The starting design was an antibody Fv against a putative Se/S carrier protein-like domain-containing protein from Candidatus Colimorpha enterica.

Target: MANCLITFRSATYSMKARLALSRAGIAAREVKPDAEYTGRGCTHGLRIDCRMRRNAETILRDGGIPYSAVVGS

Starting design: VH: EVQLQQSGTVLARPGASVKMSCKASGYNFTDYLMHWVKQRPGQGLEWIGTILPYENEASYNQKFKGKAKLTAVTSASTAYMEVSSLTNEDSAVYYCTRLHGIGSPDFDYWGQGTSVTVSS VL: DVLMTQTPLSLPVSLGDQASISCRSSQSLLWRDGKNYLEWYLQKPGQSPKLLIYKGSNRQSGVPDRFSGSGSGTDFTLKISRVEAEDLGVYYCFQDYSVDTFGGGTKLEIK

Predicted complex (target, then binder):
Amino acid sequence: MANCLITFRSATYSMKARLALSRAGIAAREVKPDAEYTGRGCTHGLRIDCRMRRNAETILRDGGIPYSAVVGS
Amino acid sequence: EVQLQQSGTVLARPGASVKMSCKASGYNFTDYLMHWVKQRPGQGLEWIGTILPYENEASYNQKFKGKAKLTAVTSASTAYMEVSSLTNEDSAVYYCTRLHGIGSPDFDYWGQGTSVTVSS
Amino acid sequence: DVLMTQTPLSLPVSLGDQASISCRSSQSLLWRDGKNYLEWYLQKPGQSPKLLIYKGSNRQSGVPDRFSGSGSGTDFTLKISRVEAEDLGVYYCFQDYSVDTFGGGTKLEIK
């Protein structure tokens, strides 16, 4: 799959993540997660290039930005 | 030094709109998010919404969708909030507050507040 | 949404007393990273809110050590070991676990 989905508990965390990823040169597009994830309280998502997944997760962890899951690969 | 300077007191009539400003200085405006918070007299605090100045995009508390509109002008390091269709329930002090973009606690710097009074 | 309940609504004290303010959330604020997404703010009369405590128990820079935050999950406490006149005002708990929510406030005032 060309795109990975990162899910978040709130819009605030998805926006913090967009800012951090953009500053690191990683394109991220806001999307609404599938209904399966919204029923689990993960109401916000970002799509990124899966080739950047490991780098994106490192950026989010180093920035203390909580994310719920990364799906796709 | 980080400062958030908000626009002055507004006296408005019901049905009007008000646009208030929050001018940031002492930091790179596009490196942080900006929250807006409402406080009615003698009451607690409510989150209105958040703007990402880098992309001029906002997310709102559902209660305030259609009531508040958040924008930013990055060349002026200024965030704006417009509150429309004013009623007495919109009479409040409105704060802008910087949201730490990475790691640290939220709301690390606050503006002084803009008081809005809606009278018939 | 997460409901935040503060008690008491008003807390009259004498200067030099210990004060204790409770905040209870309708769901756990403890994430799998081991952190509680709970903050405490003080709003003095005529001023904007100021951060005191973040992530449940971490004191913000410049906050006197007489302020301490404790608790985990759904129950949190702010303690002031010796109340000073500058500590008077309204205290708010705040959660950023999910959609941001403030507690209703606790007014710390002189007896």
């Amino acid at each position: 799959m060309a795109n990975c989905l990162i899910t978040f508990r709130s819009a605030t965390y998805s926006m913090k993540a967009r800012l951090a990823l953009s500053r690191a040169g990683i394109a991220a597009r806001e999307v609404k997660p599938d209904a399966e994830y919204t029923g689990r309280g993960c109401t916000h998502g970002l799509r990124i290039d899966c080739r950047m997944r490991r780098n994106a997760e490192t950026i989010l962890r180093d920035g203390g930005i909580p994310y719920s899951a990364v799906v796709g690969s | 030094e980080v400062q958030l300077q908000q626009s002055g007191t507004v006296l408005a009539r019901p049905g009007a709109s008000v646009k208030m400003s929050c001018k940031a200085s002492g930091y790179n405006f596009t490196d942080y998010l900006m929250h807006w918070v409402k406080q009615r007299p003698g009451q607690g605090l409510e989150w209105i919404g958040t703007i990402l100045p880098y992309e001029n995009e906002a997310s709102y508390n559902q209660k305030f969708k259609g009531k508040a509109k958040l924008t930013a002008v990055t060349s002026a390091s200024t965030a704006y909030m417009e509150v429309s269709s004013l009623t007495n329930e919109d009479s409040a002090v409105y704060y802008c507050t910087r949201l730490h973009g990475i790691g640290s606690p939220d709301f690390d710097y606050w503006g002084q507040g803009t008081s809005v009074t809606v009278s018939s | 949404d997460v409901l935040m309940t503060q008690t008491p609504l008003s807390l009259p004290v004498s200067l030099g007393d210990q004060a204790s303010i409770s905040c209870r959330s309708s769901q756990s604020l403890l994430w799998r990273d081991g952190k509680n997404y709970l903050e405490w703010y003080l709003q003095k009369p005529g001023q904007s809110p100021k951060l005191l405590i973040y992530k449940g128990s971490n004191r913000q820079s410049g906050v006197p050590d007489r302020f301490s935050g404790s608790g985990s999950g759904t129950d949190f406490t702010l303690k002031i070991s010796r109340v000073e006149a500058e500590d008077l005002g309204v205290y708010y708990c705040f959660q950023d676990y999910s959609v941001d929510t403030f507690g209703g406030g606790t007014k710390l005032e002189i007896k």

All structures and binding changes here were computational predictions, not observations. Numbering runs sequentially along each chain, not by an antibody scheme, and residues without a chain label are the target's.

The heavy chain lay along a target helix, with heavy-chain Leu33, Leu52 and Leu99 against Met15, Lys16 and Leu19, and its acidic residues paired with Arg18 and Arg23. The light chain covered Arg9, Tyr13 and the stretch from Pro66 to Ser68. This design was the first baseline.

The first design combined heavy-chain Thr50→Trp, Glu57→Gln and Ile102→Leu with light-chain Asp96→Val. Heavy-chain Glu57 had paired with Arg18 and light-chain Asp96 had hydrogen-bonded to Tyr13; the others made marginal contact. Predicted affinity turned out far lower. No reliable pose emerged, so the loss of those polar partners is only a possible cause.

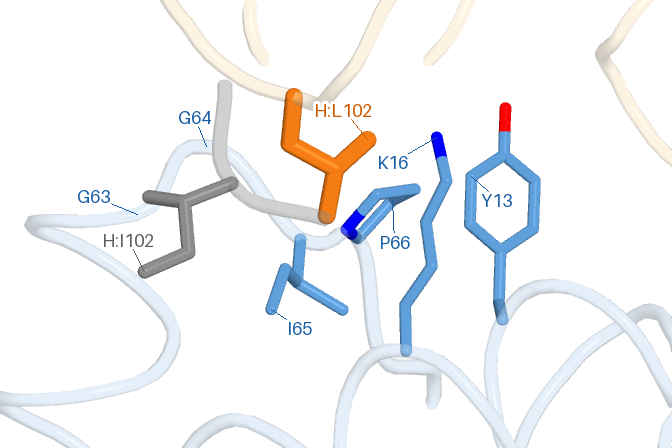
Heavy-chain Ile102→Leu overlaid on the earlier pose near Tyr13, Lys16 and Gly63, with the old side chain gray, the new one orange and the target blue. Only one of the repeated predictions is pictured each time, with dashes for its possible hydrogen bonds; the text counts only contacts that most of the models share.

Heavy-chain Leu99→Phe and light-chain Trp31→Asp replaced residues resting against Lys16 and against Arg9 and Ser68, respectively. Modelled binding held steady, and the baseline stayed. The phenylalanine also reached Thr12 and Tyr13, while the aspartate formed a salt bridge with Arg9. These may have offset the lost tryptophan surface.

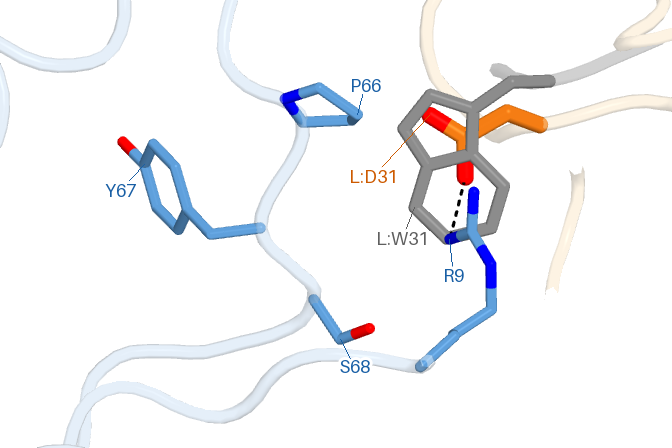
Light-chain Trp31→Asp beside Arg9, Pro66 and Ser68.

Heavy-chain Ser59→Asp, at the edge of Ala11 and Met15, came with light-chain Tyr37→Leu, whose ring had lain against Tyr13 and Pro66. The prediction flagged an affinity loss. The leucine kept both partners and the aspartate met Ala11. A charge beside nonpolar residues, or the missing ring, could have been responsible.

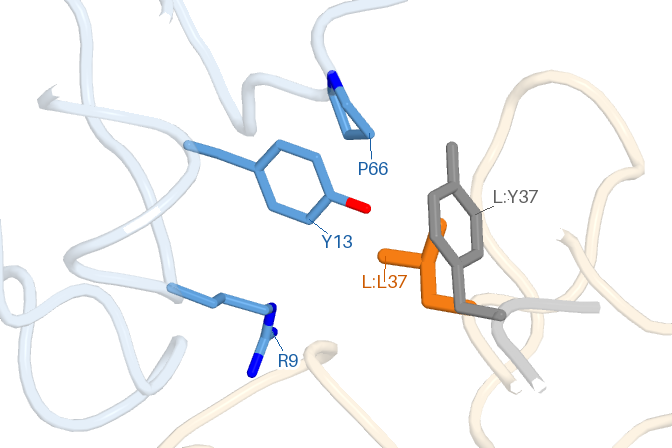
Light-chain Tyr37→Leu with Arg9, Tyr13 and Pro66.

Heavy-chain Leu33→Ala shortened a side chain touching Met15 and Lys16, and light-chain Asp100→Lys reversed a charge near Thr12. The design was a large predicted regression, with no dependable pose. Alanine may have left a gap against the helix, though the lysine could also have contributed.

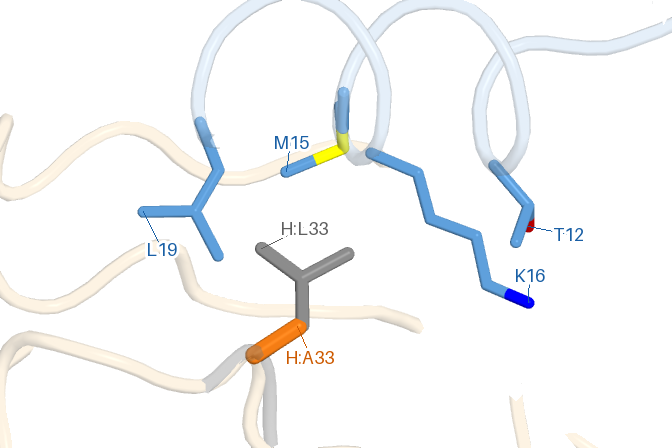
Heavy-chain Leu33→Ala overlaid on the earlier pose near Thr12, Met15 and Lys16.

Light-chain Tyr37→Phe removed the hydroxyl from the ring against Tyr13 and Pro66, and light-chain Ser98→Ala removed one near Arg9 and Ser10. Predicted affinity came out higher, and this became the baseline. Both positions kept their partners, while light-chain Trp31 shifted to Pro66 and the Tyr67 backbone. Shedding hydroxyls may have made burial cheaper.

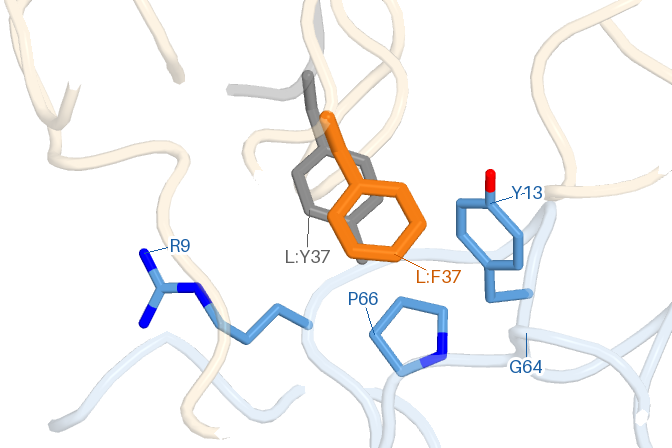
Light-chain Tyr37→Phe with Tyr13, Gly64 and Pro66.

Next came heavy-chain Ile51→Val and Ser59→Arg with light-chain Ala98→Asp and Val99→Ala. The old heavy-chain residues had grazed Met15, and the light-chain pair Arg9. Modelled binding deteriorated sharply. Without a trustworthy pose the cause was unclear, although two new charges had entered the interface rim.

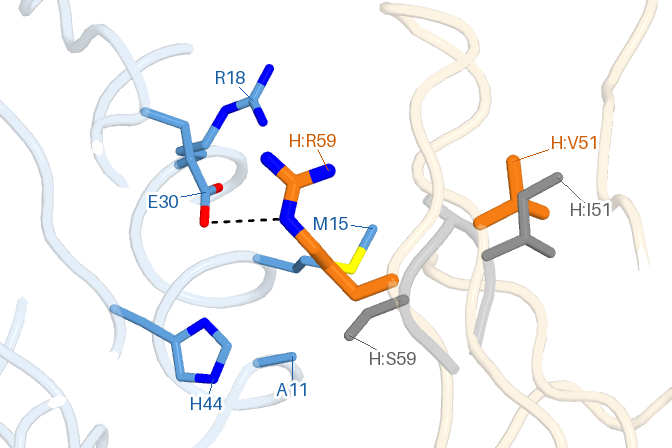
Heavy-chain Ser59→Arg and Ile51→Val near Ala11, Met15 and His44.

Heavy-chain Leu33→Met, Tyr54→Ser and Glu57→Arg joined light-chain Tyr97→Thr. In order, the old residues had met Thr12, Met15 and Lys16; brushed Ser22; paired with Arg18; and covered Arg9 and Pro66. A large affinity loss was forecast. The methionine kept its contacts, the arginine paired with Glu30 but faced Arg18, and the threonine moved to Tyr13. Repulsion and lost aromatic cover were plausible costs.

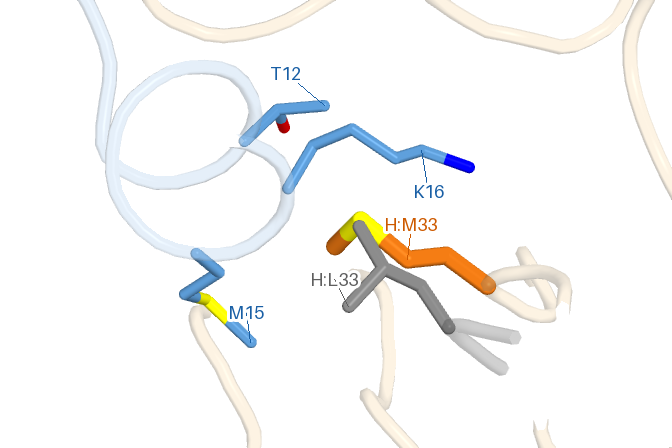
Heavy-chain Leu33→Met against Thr12, Met15 and Lys16.

Heavy-chain Asp31→Arg changed a residue then only skimming Leu19 and Arg23, and light-chain Tyr97→Met replaced the ring over Arg9 and Pro66. The result was a steep computed regression. The arginine gained a backbone hydrogen bond to Arg23 but brought like charges together, and the methionine lost Arg9. Either could have hurt.

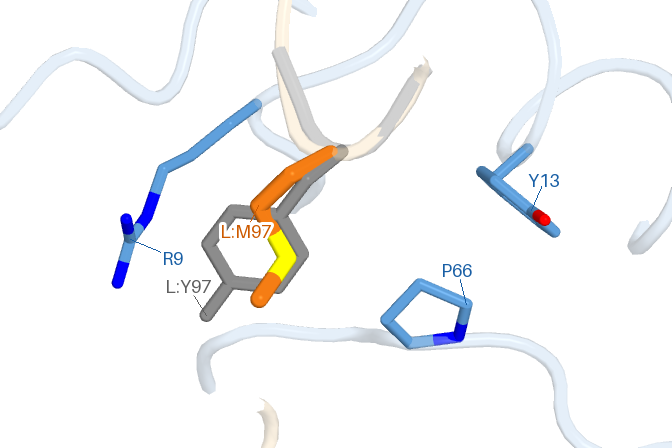
Light-chain Tyr97→Met with Arg9, Tyr13 and Pro66.

Heavy-chain Ile51→Thr accompanied light-chain Arg32→Lys, Asp96→Asn and Ala98→Met. Light-chain Arg32 had hydrogen-bonded to the Tyr67 and Ser68 backbone, and light-chain Asp96 to Ser10 and Tyr13; the others were peripheral. Expected affinity was far lower. The methionine reached Arg9, but neither lysine nor asparagine kept those hydrogen bonds, which probably mattered more.

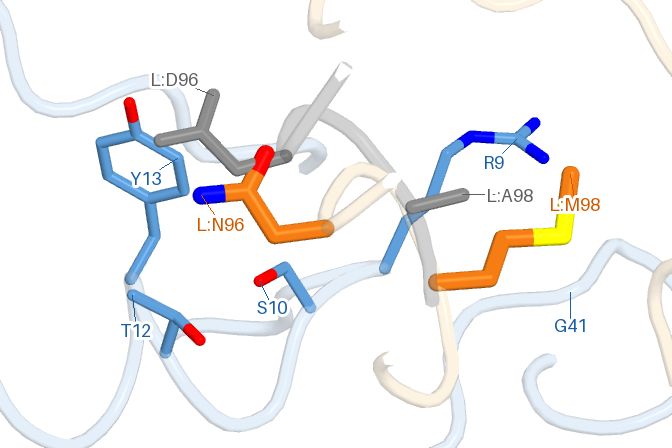
Light-chain Asp96→Asn and Ala98→Met near Arg9, Ser10 and Tyr13.

Heavy-chain Thr50→Ser and light-chain Val99→Trp altered light contacts with Thr12 and Met15 and with Arg9, respectively. Predicted binding fell far below the baseline. The serine met Met15 and the tryptophan reached Thr43 and His44, but contacts with Thr12 and Tyr67 were lost elsewhere. The bulky ring may have displaced the binder.

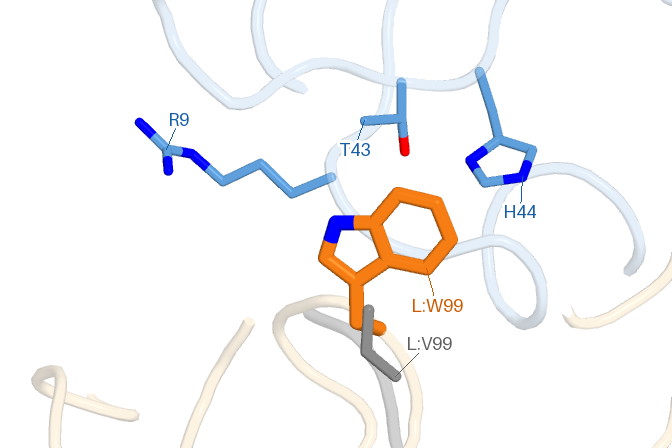
Light-chain Val99→Trp with Arg9, Thr43 and His44.

Heavy-chain Glu57→Asp shortened the acid paired with Arg18, and light-chain Ala98→Ser restored the hydroxyl near Arg9 and Ser10. The model flagged an affinity loss. The contacts, salt bridge included, were unchanged and did not explain it.

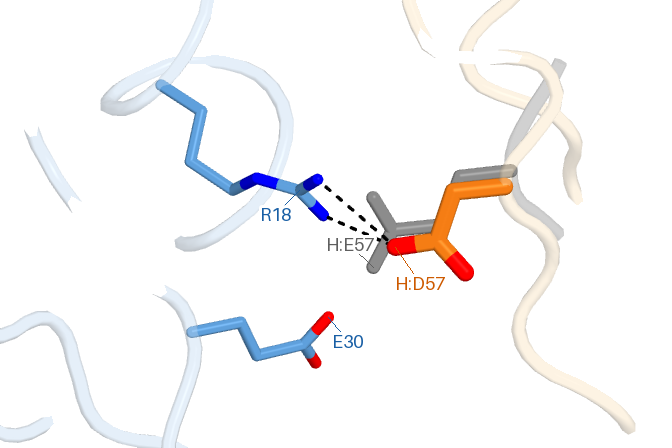
Heavy-chain Glu57→Asp with Arg18 and Glu30.

Heavy-chain Leu52→Arg replaced a contact with Leu19, while heavy-chain Ser104→Asn changed a residue with no regular partner. This was a large predicted step down, and no convincing pose was found. Arginine likely suited neither the nonpolar patch nor nearby Arg18.

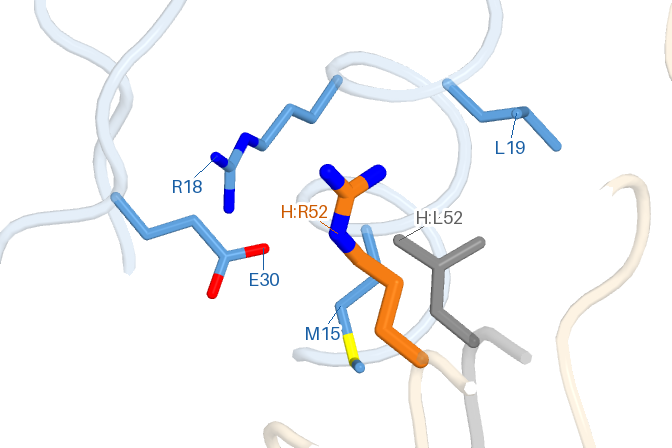
Heavy-chain Leu52→Arg near Met15, Arg18 and Leu19.

Heavy-chain Ile51→Phe, Glu55→Gln and Gly103→Glu, all at positions with little or no contact, came with light-chain Tyr97→Arg over Arg9 and Pro66. Computed affinity turned out lower. The glutamine hydrogen-bonded to Ser22 and the glutamate paired with Arg23, but the new arginine's charge beside Arg9 may have outweighed both.

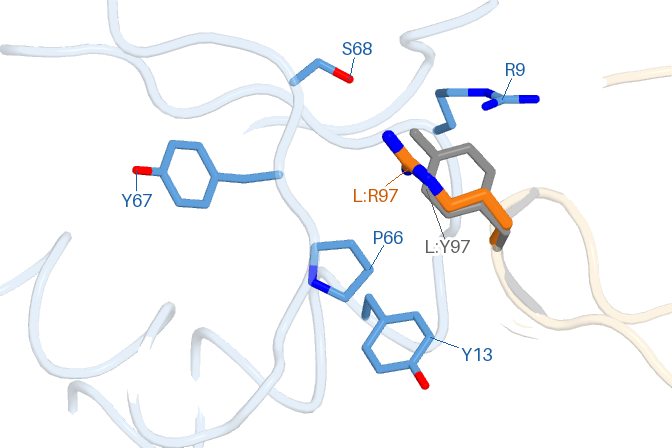
Light-chain Tyr97→Arg with Arg9, Tyr13 and Pro66.

Heavy-chain Gly103→Ile and light-chain Asp33→Tyr changed two residues without lasting target contact. Modelled binding improved, and both swaps entered the baseline. The isoleucine only brushed Gly63, whereas the tyrosine lay against Arg61 and hydrogen-bonded to Tyr67. Light-chain Trp31 also reached Arg61 and Gly64, so a wider light-chain footprint was the likely reason.

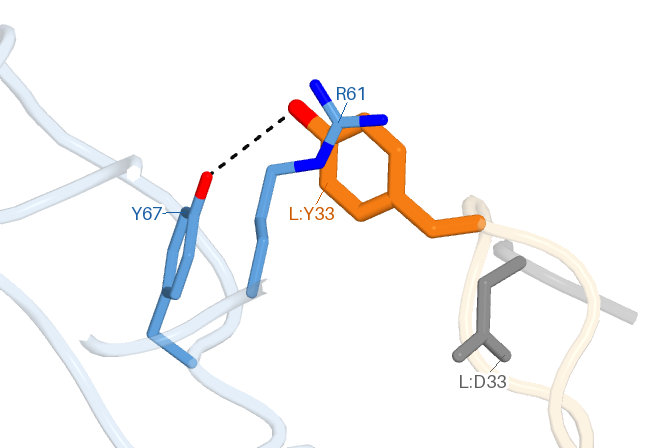
Light-chain Asp33→Tyr with Arg61 and Tyr67.

Heavy-chain Leu33→Ile, Ser59→Gly and Ile102→Glu joined light-chain Tyr33→Trp. The old residues had, in order, covered Thr12, Met15 and Lys16; grazed Ala11 and Met15; touched Lys16; and engaged Arg61 and Tyr67. The prediction indicated no real change, so the baseline stayed. The isoleucine kept its partners and the glutamate paired with Lys16, perhaps balancing the lost Tyr67 hydrogen bond and a lost salt bridge to Arg23.

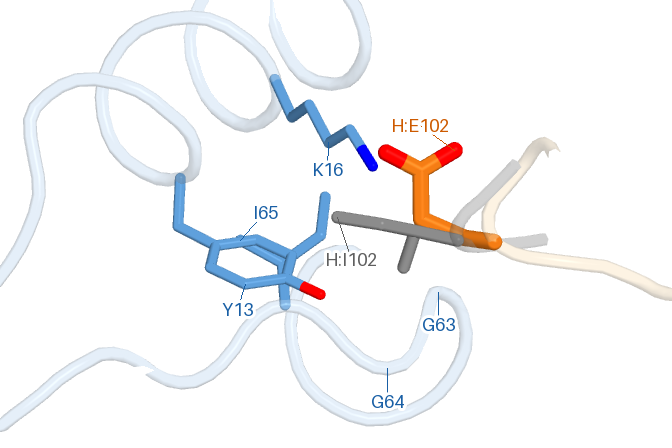
Heavy-chain Ile102→Glu near Tyr13, Lys16 and Gly63.

Heavy-chain Pro105→Asn, off the interface, came with light-chain Arg32→Lys, Val99→Glu and Asp100→Pro. These three had respectively hydrogen-bonded to the Ser68 backbone, skimmed Arg9 and Ser10, and hydrogen-bonded to Thr12. The design was a predicted improvement and became the baseline. The Thr12 bond was lost, but this time the lysine kept the Ser68 bond and lay against Tyr67. The glutamate near Arg9 may have helped too, though no swap was isolated.

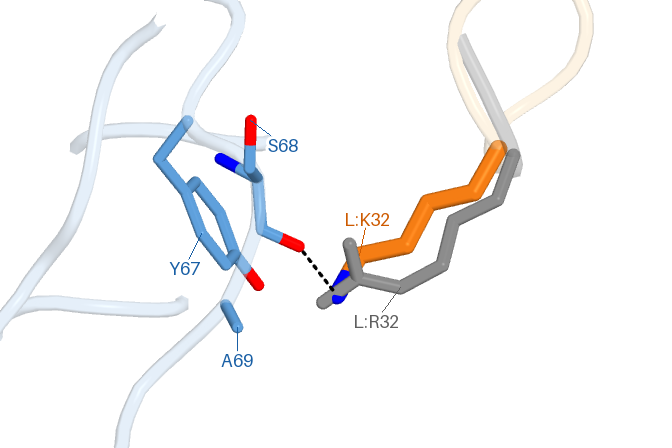
Light-chain Arg32→Lys beside Tyr67, Ser68 and Ala69.

Heavy-chain Asp31→Glu, at the salt bridge to Arg23, accompanied light-chain Ser28→Ile, Tyr33→Leu and Glu99→Asn. Light-chain Ser28 had a backbone hydrogen bond to Arg9, light-chain Tyr33 held Arg61 and Tyr67, and light-chain Glu99 skimmed Arg9. Predicted affinity was far lower. The salt bridge gave way to a backbone hydrogen bond, the Arg9 bond vanished and the leucine kept only Arg61. These losses probably added up.

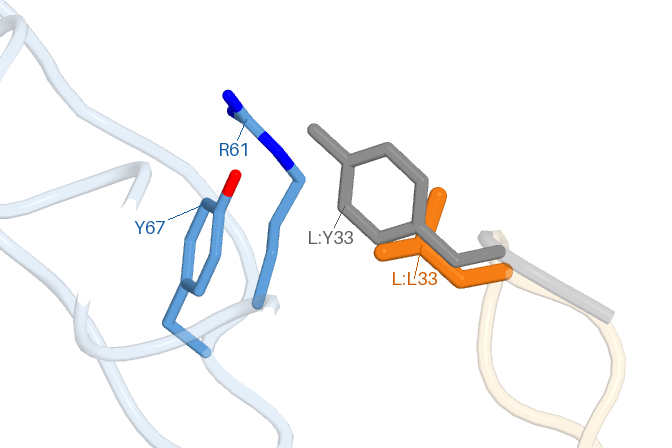
Light-chain Tyr33→Leu with Arg61 and Tyr67.

The best design overall carried heavy-chain Gly103→Ile and Pro105→Asn, and light-chain Arg32→Lys, Asp33→Tyr, Tyr37→Phe, Ser98→Ala, Val99→Glu and Asp100→Pro. It was predicted to bind far better than the start, with a confidently modelled interface.

Final design: VH: EVQLQQSGTVLARPGASVKMSCKASGYNFTDYLMHWVKQRPGQGLEWIGTILPYENEASYNQKFKGKAKLTAVTSASTAYMEVSSLTNEDSAVYYCTRLHGIISNDFDYWGQGTSVTVSS VL: DVLMTQTPLSLPVSLGDQASISCRSSQSLLWKYGKNFLEWYLQKPGQSPKLLIYKGSNRQSGVPDRFSGSGSGTDFTLKISRVEAEDLGVYYCFQDYAEPTFGGGTKLEIK

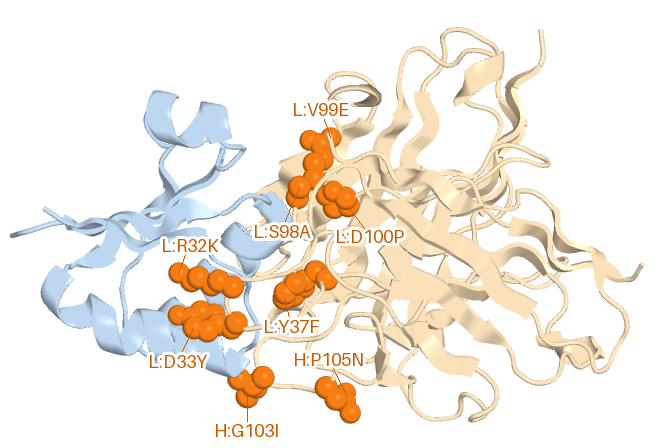
The final complex, with the target pale blue, the binder pale orange and side chains differing from the start as orange spheres.

Swaps always came in groups, so preferences at single positions are inferences. Along the helix, the predictions favored medium-sized nonpolar side chains at heavy-chain 33 and 52, against Thr12, Met15 and Leu19. Acids suited the flanks, with heavy-chain Asp31 facing Arg23 and heavy-chain Glu55 and Glu57 facing Arg18.

Across Arg9, Tyr13 and the stretch from Arg61 to Ser68, they favored aromatic rings: light-chain Trp31, Tyr33, Phe37 and Tyr97. Hydrogen bonds from light-chain Asp96 to Ser10 and Tyr13, and from light-chain Lys32 to the Ser68 backbone, completed that patch.

The predictions argued against positive charges near Arg9, Arg18 or Arg23, alanine at heavy-chain 33, tryptophan at heavy-chain 50 or light-chain 99, and giving up the rings at light-chain 33, 37 and 97. No design that added a salt bridge improved predicted binding, while the gains came with more light-chain contact around Pro66 and Tyr67.